# Fitting a nanobody to a phage tail tube protein

A phenylalanine on a short helix is the landmark of this site on a Pseudomonas phage tail tube protein. Nearby strands carry a glutamate and several aliphatic side chains. The binder is a nanobody, numbered sequentially along its chain, as is the target. All structures here are modelled, and each substitution's effect is inferred from a prediction of the interface rather than measured.

Target: MGWQIKVVQGAVVKINGEKQTIPADQIREVQTVQIGKPAFKEDSETWSKGFKAETTLGLLVWEVTFSLDQSGADLENSCLASAPEGVEVVEGPKFELVECESDNG

Starting nanobody: QVQLQESGGGLVQPGGSLRLSCIASGRTEGVFRMGWFRQVPGKERTFVSGIRVFPGSTYYVNSVKGRFTISRDRAKNTVYLQMNSLKPEDTAVYYCAAADILTGDVYWGQGTQVTVSS

A model of the two together, with the target as the first chain:
């Protein structure tokens, strides 16, 4: 794969009602980057990649969905996949697809 | 690990209804999608319906739209498949599945038989 998904903006959360910022570099790709094919959709061209951030109350996990075709990958959306009790996401992170010459982590 | 326990299969006449249940237990904090697949002998397991844990969006293969409804009870950690207007072509073993985004694993139940025949 000649592409990767980069976190370009961090998240704003509330932990027990108090706002905090999670920097982009603390939101990390989960080592297992794809979950089955297709990811519980009829459309076999759609895949998911997880991103996580640790908080004092537990893990925040986002799902970034993307599609693959002959021209490469296209970002479709991102959404919260899991959150511990007491943590509210006020503004989620932003993701971008970045092209690269060779696969890297 | 995630364990899935299915129930609700059986024999029904064409036009009948069944409700399948799937209870998830174990370490479910990474589960972000659950759904149903089905398999007939000699063929691959195929997608039937799915639900996203957040925000609860639902998905269906075209052949079951309008007849099947997937739903989730978060308090019971249970997913249901309400199957109405059943046809002989719906005859299959139905499997519950759960996808875990933290491990990348998909967990499966043991399956429940649904038979639609006169």
């Amino acid at each position: 794969m000649g592409w990767q998904i980069k976190v370009v903006q961090g998240a704003v959360v509330k932990i027990n009602g108090e706002k905090q910022t999670i920097p982009a570099d603390q939101i990390r790709e989960v080592q297992t980057v794809q979950i089955g094919k297709p990811a519980f959709k009829e459309d076999s061209e759609t895949w998911s990649k997880g991103f996580k951030a640790e908080t004092t109350l537990g893990l925040l996990v986002w799902e970034v969905t993307f599609s693959l075709d002959q021209s490469g990958a296209d970002l479709e959306n991102s959404c919260l996949a899991s959150a511990p009790e007491g943590v509210e996401v006020v503004e989620g992170p932003k993701f971008e697809l970045v092209e690269c010459e060779s696969d890297n982590g | 690990q995630v364990q899935l326990q299915e129930s609700g299969g059986g024999l029904v006449q064409p036009g009948g209804s069944l409700r399948l249940s799937c209870i998830a237990s174990g370490r479910t904090e990474g589960v972000f999608r659950m759904g149903w697949f089905r398999q007939v002998p000699g063929k691959e397991r195929t997608f039937v319906s799915g639900i996203r844990v957040f925000p609860g969006s639902t998905y269906y293969v075209n052949s079951v739209k309008g007849r099947f409804t997937i739903s989730r009870d978060r308090a019971k950690n249970t997913v249901y498949l309400q199957m109405n207007s059943l046809k002989p072509e719906d005859t299959a073993v139905y499997y519950c599945a759960a996808a875990d985004i933290l491990t990348g694993d998909v967990y499966w139940g043991q399956g429940t038989q649904v038979t639609v025949s006169s």

That phenylalanine, the target's Phe40, initially lies against the binder's Arg33, Phe37, Phe47, Ala97 and Ala99. Each trial modifies the reference, meaning the best design so far, and is compared with it.

## Trial 1

Binder phenylalanine 32 to asparagine removes a CDR1 ring that rests on the target's Ile35, Glu63 and Ala81. In this variant, the predicted interaction is weakened. No reliable pose emerges, so we can only infer that a small polar amide covers this patch poorly.

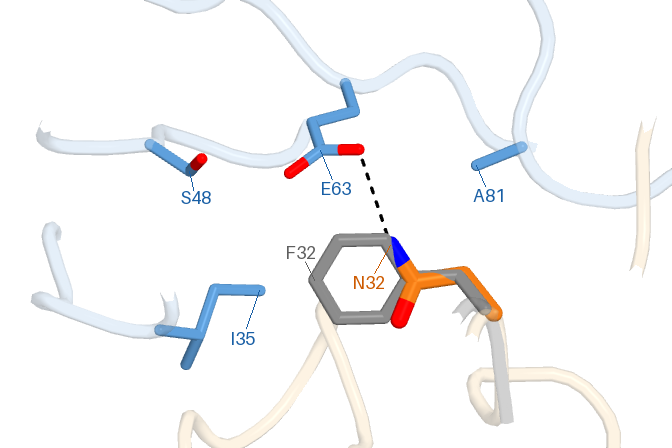
Phenylalanine 32 to asparagine near target Ile35, Glu63 and Ala81, with the old side chain gray, the new one orange and target residues blue. Dashes in these pictures mark polar contacts in a single prediction; the text counts only contacts that most of the models share.

## Trial 2

Binder arginine 33 to glutamate reverses a CDR1 charge. The arginine touches the target's Phe40 and forms a salt bridge with Glu63, but sits near the like-charged Lys41. Computed binding is essentially unaltered. The glutamate touches target Pro38, and losing a repulsion may offset losing the bridge. The reference stays.

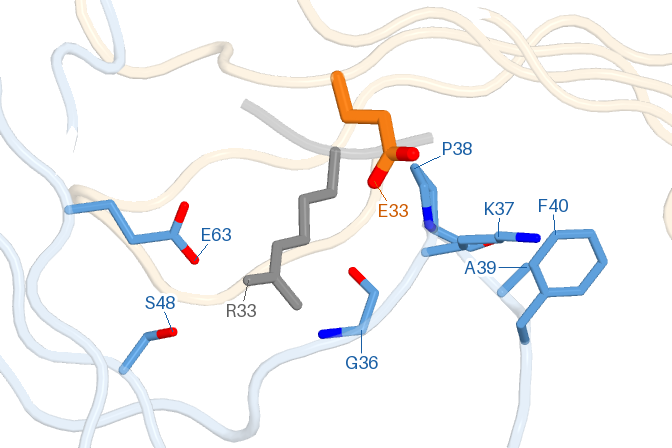
Arginine 33 to glutamate beside target Pro38, Phe40 and Glu63.

## Trial 3

Binder isoleucine 101 to alanine shortens a CDR3 residue lying on the target's Ile35, Gly50 and Glu63. The model estimates that this diminishes binding, and it cannot place the nanobody confidently. Glycine leaves room on a strand's surface, which a lone methyl probably cannot fill.

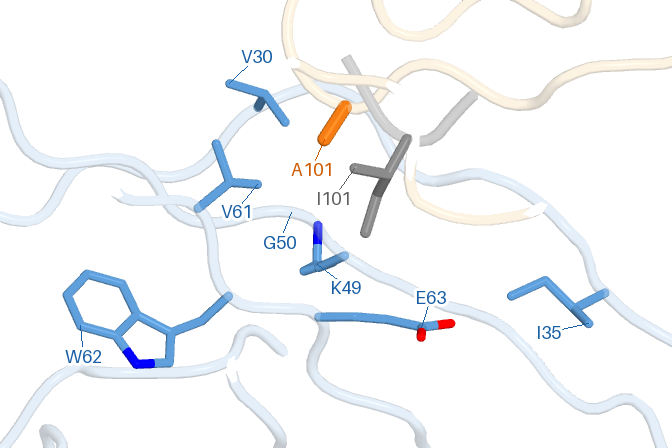
Isoleucine 101 to alanine near target Ile35, Gly50 and Glu63.

## Trial 4

The binder takes phenylalanine 32 to lysine, alanine 97 to methionine and threonine 103 to leucine. The old residues respectively cover the target's Ile35 patch, touch Phe40 and graze Thr32. The predicted interaction is greatly weakened, with no dependable pose. A buried charge at 32 or crowding at 97 could be responsible, but neither is isolated.

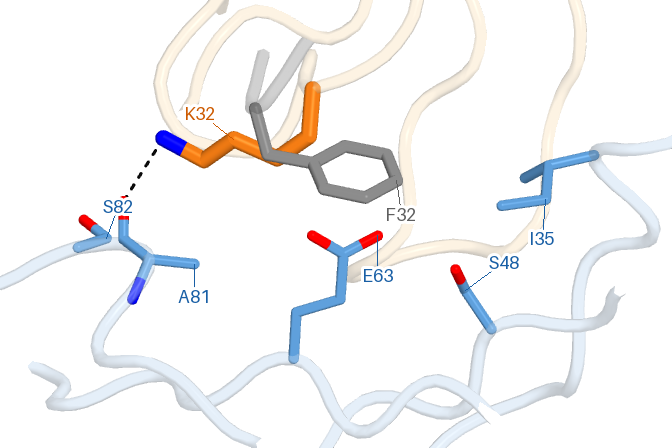
Phenylalanine 32 to lysine near target Ile35, Glu63 and Ala81.

## Trial 5

Here the binder takes phenylalanine 32 to isoleucine, alanine 99 to leucine and valine 106 to threonine. Phe32 covers the target's Ile35, Glu63 and Ala81; in CDR3, Ala99 touches target Phe40 and Val106 grazes it. Computed binding is tighter, making this the reference.

Ile32 retains target Glu63, Leu99 reaches both Val33 and Phe40 on the target, and Thr106 remains peripheral. Fuller hydrophobic packing may explain the gain, though the substitutions share the credit.

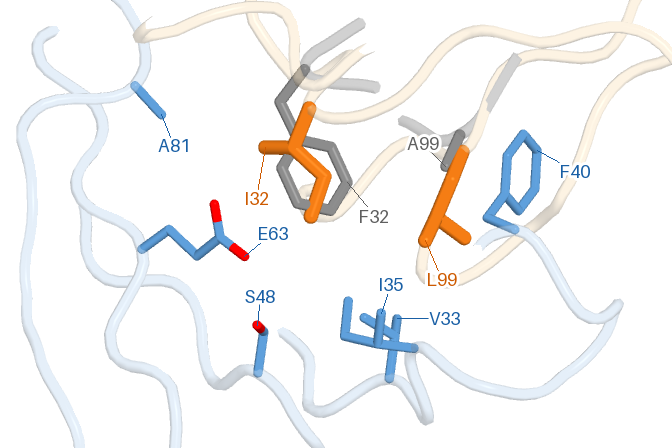
Phenylalanine 32 to isoleucine and alanine 99 to leucine among target Val33, Phe40 and Glu63.

## Trial 6

Next come binder phenylalanine 54 to leucine, tyrosine 59 to phenylalanine and threonine 106 to aspartate. Phe54, in CDR2, lies on the target's Leu80 and Ala81, while the other two skim Phe40. The model estimates boosted binding, and all three carry forward.

Leu54 adds target Ser82, and the binder's framework Arg74 hydrogen-bonds to the target's Ala83 backbone, although binder Arg52 loses its salt bridge to Glu63. Phe59 and Asp106 make little contact, so a closer fit around Leu54 is a plausible cause.

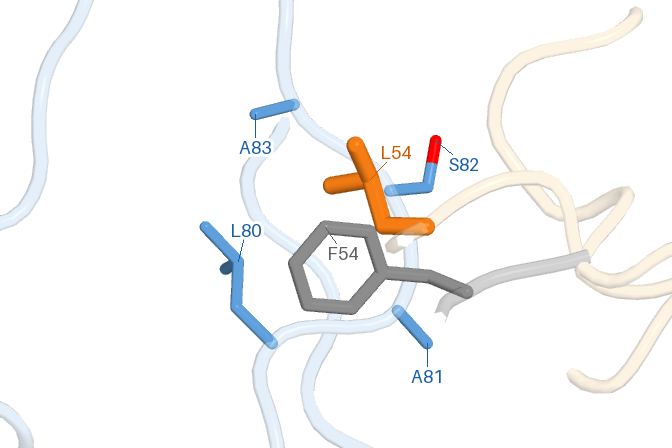
Phenylalanine 54 to leucine against target Leu80, Ala81 and Ser82.

## Trial 7

Binder leucine 54 to phenylalanine restores the ring where leucine touches the target's Leu80, Ala81 and Ser82. The predicted interaction is weakened. The Ser82 contact and the hydrogen bond from binder Arg74 both disappear. This single reversal supports a real contribution from leucine, whose smaller size may let the surfaces approach.

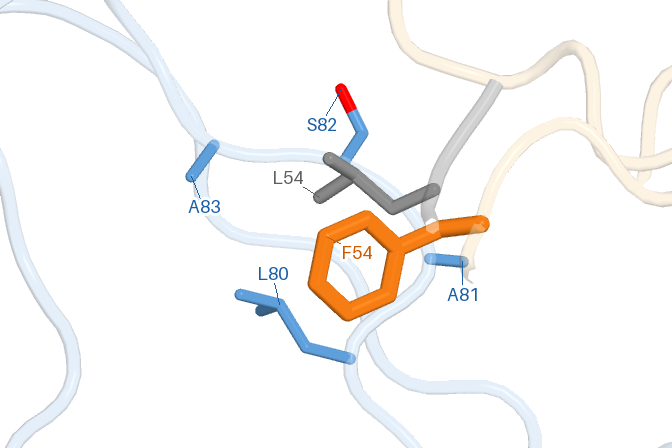
Leucine 54 to phenylalanine beside target Leu80 through Ala83.

## Trial 8

The binder takes valine 53 to threonine, isoleucine 101 to alanine and leucine 102 to glutamate. Val53 grazes the target's Ala81; Ile101 contacts its Val33, Gly50 and Glu63; Leu102 contacts its Val30 and Lys52 and makes a backbone hydrogen bond to Gln31. Computed binding is weaker.

Thr53 reaches target Ser82 and Glu102 forms a salt bridge with target Lys52, but Ala101 hardly touches anything. As in trial 3, lost nonpolar packing is a likely cost.

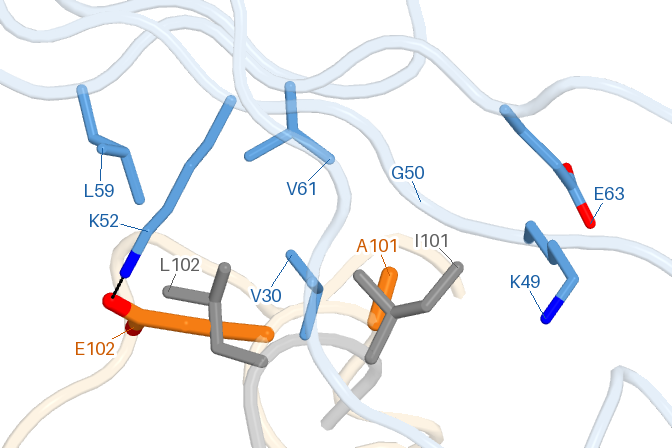
Isoleucine 101 to alanine and leucine 102 to glutamate near target Val30, Gly50 and Lys52.

## Trial 9

Binder phenylalanine 59 to tyrosine returns a hydroxyl to a CDR2 ring with no persistent target contact. The model estimates no appreciable change in binding. Tyrosine finds no steady partner either, which probably explains the indifference. The reference keeps phenylalanine.

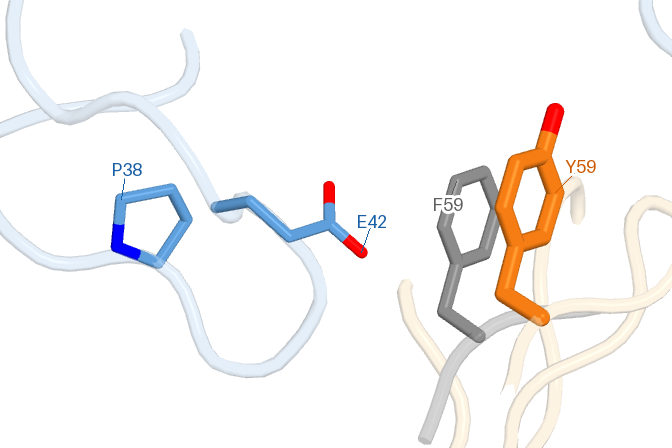
Phenylalanine 59 to tyrosine, with target Pro38 and Glu42.

## Trial 10

Binder arginine 33 to glutamate is tried on the current reference, where the arginine touches the target's Phe40 and pairs with Glu63. The predicted interaction is strengthened, and this becomes the reference.

Glu33 keeps the Phe40 contact, while binder Arg52 regains its bridge to target Glu63 despite approaching Lys41. Removing one arginine may free the other to pair. In trial 2, Arg52 already had that bridge, which may be why the same substitution gained nothing there.

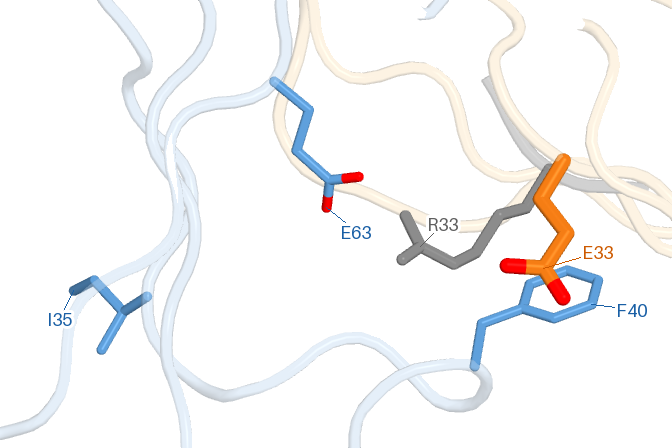
Arginine 33 to glutamate near target Ile35, Phe40 and Glu63.

## Trial 11

Binder leucine 99 to proline replaces a side chain now spanning the target's Pro38, Phe40 and Lys41. Computed binding is much weaker. Proline makes no lasting contact, and binder Ala97 also loses Phe40. Shorter reach and a constrained backbone probably both disturb packing against the helix.

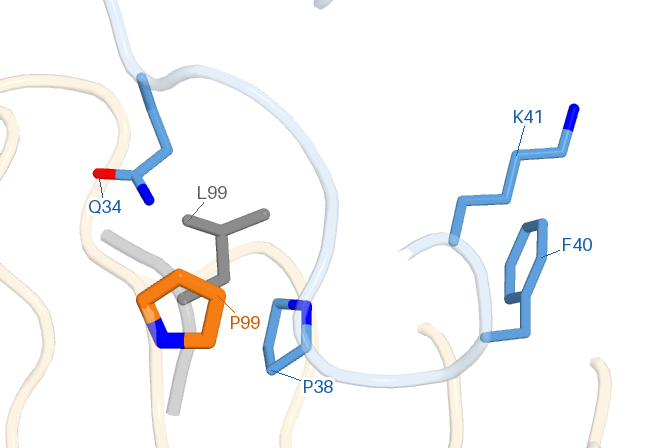
Leucine 99 to proline beside target Pro38, Phe40 and Lys41.

## Trial 12

Binder leucine 102 to proline alters a CDR3 residue resting on the target's Val30 and Leu59. The model estimates sharply diminished binding and offers no trustworthy pose. Proline may both uncover this hydrophobic patch and distort the loop.

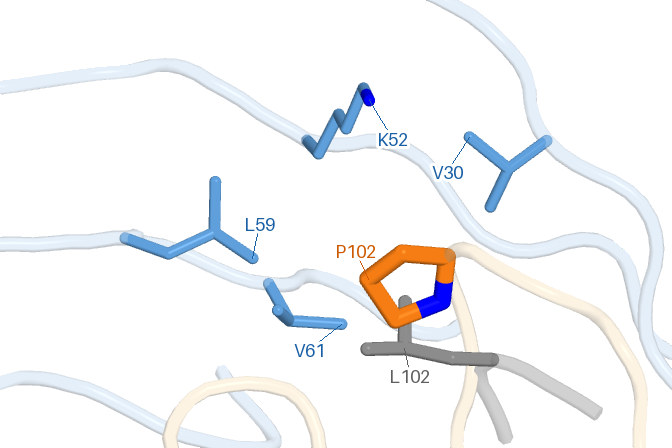
Leucine 102 to proline near target Val30 and Leu59.

## Trial 13

Binder aspartate 106 to proline changes a residue that now touches the target's Pro38 and Ala39 and hydrogen-bonds to the Ala39 backbone. The predicted interaction is weakened. Pro106 has no steady contact, and binder Phe37 loses Ala39 too. The missing hydrogen bond or a stiffer loop could account for this.

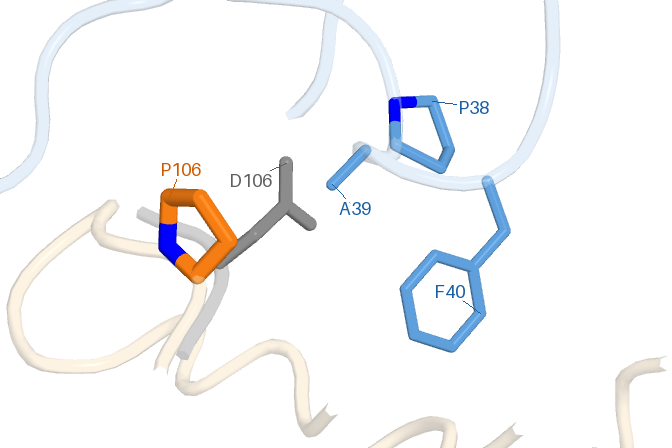
Aspartate 106 to proline beside target Pro38, Ala39 and Phe40.

## Trial 14

The binder takes isoleucine 32 to tyrosine, isoleucine 101 to alanine and leucine 102 to isoleucine. On the target, Ile32 touches Glu63 and Ala81; Ile101 touches Lys49, Gly50 and Glu63; and Leu102 touches Val30 and Leu59. Computed binding is far weaker, and the pose is uncertain. Alanine at 101 is suspect given trial 3, but its share cannot be separated.

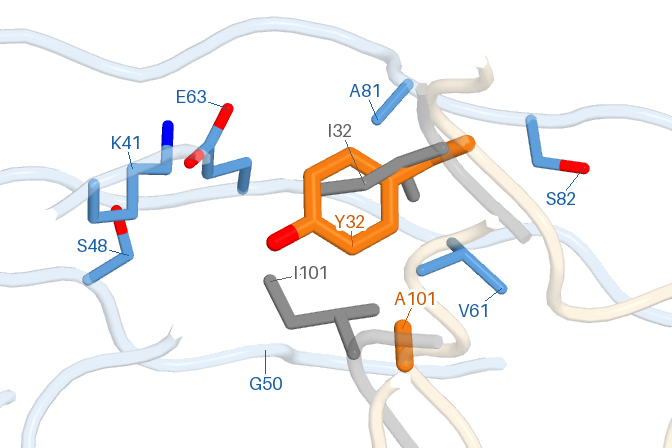
Isoleucine 101 to alanine and isoleucine 32 to tyrosine, laid onto the reference pose near target Gly50, Glu63 and Ala81.

## Trial 15

The binder takes leucine 54 to tryptophan, alanine 97 to leucine and glycine 104 to alanine. Leu54 lies along the target's Leu80 through Ala83, Ala97 touches its Phe40, and Gly104 skims its Thr32, Gln34 and Pro38. The model estimates greatly diminished binding.

The nanobody shifts: Trp54 meets target Cys79, Ala104 meets target Gln31, and Leu97 has no stable partner. Added bulk at these positions may together prevent the earlier fit.

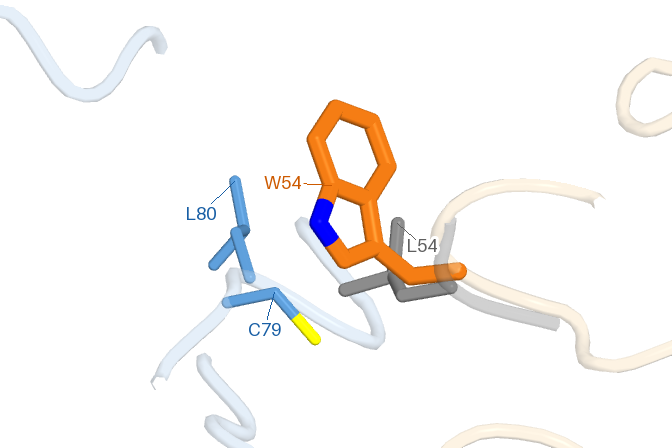
Leucine 54 to tryptophan near target Cys79 and Leu80, with the old binder laid onto the new pose.

## Trial 16

Binder isoleucine 101 to threonine keeps a branched shape but puts a smaller, polar residue where isoleucine touches the target's Lys49, Gly50 and Glu63. The predicted interaction is greatly weakened, without a credible pose. Taken with alanine, this suggests the position needs hydrophobic bulk, and that branching alone is insufficient.

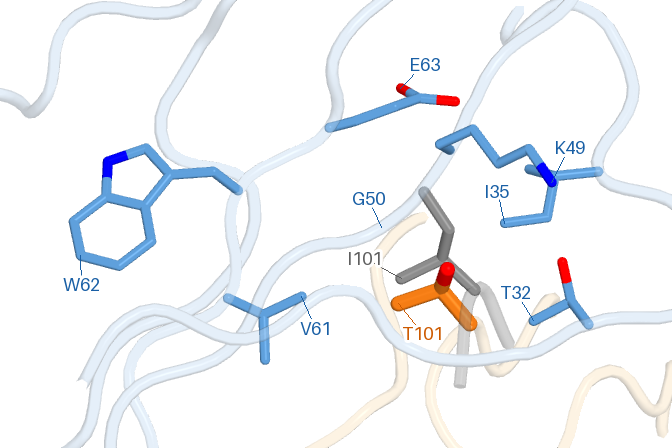
Isoleucine 101 to threonine near target Lys49, Gly50 and Glu63.

## What this target wants

The best design comes from trial 10, with far better predicted binding than the start and a confidently modelled interface. It carries the substituted residues Ile32, Glu33, Leu54, Phe59, Leu99 and Asp106.

Final nanobody: QVQLQESGGGLVQPGGSLRLSCIASGRTEGVIEMGWFRQVPGKERTFVSGIRVLPGSTFYVNSVKGRFTISRDRAKNTVYLQMNSLKPEDTAVYYCAALDILTGDDYWGQGTQVTVSS

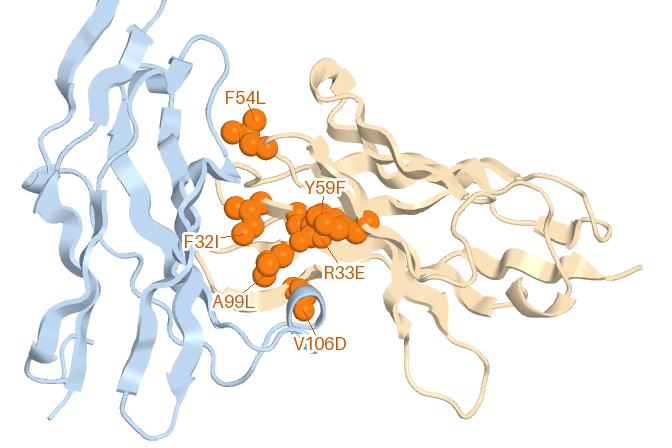
The final complex, with the target pale blue, the binder pale orange and side chains that differ from the start as orange spheres.

The predictions favor medium-sized aliphatic side chains on the binder: Ile101 over the target's Gly50, Leu102 on its Val30 and Leu59, Leu54 along its Leu80 through Ala83, and Ile32 beside its Ala81. Target Phe40 is enclosed by the binder's Phe37, Phe47, Ala97 and Leu99.

Polar contacts complete the modelled fit. Binder Arg52 pairs with target Glu63, with glutamate preferred at binder position 33 in this setting. Binder Arg74 pairs with target Glu85, and Asp106 bonds to the target's Ala39 backbone. Binder position 59 accepts phenylalanine or tyrosine.

The predictions argue against small or polar binder residues at 101, asparagine at 32, an aromatic ring at 54, and proline at 99, 102 or 106. Enlarging position 97 also looks risky, although that evidence comes only from combined substitutions.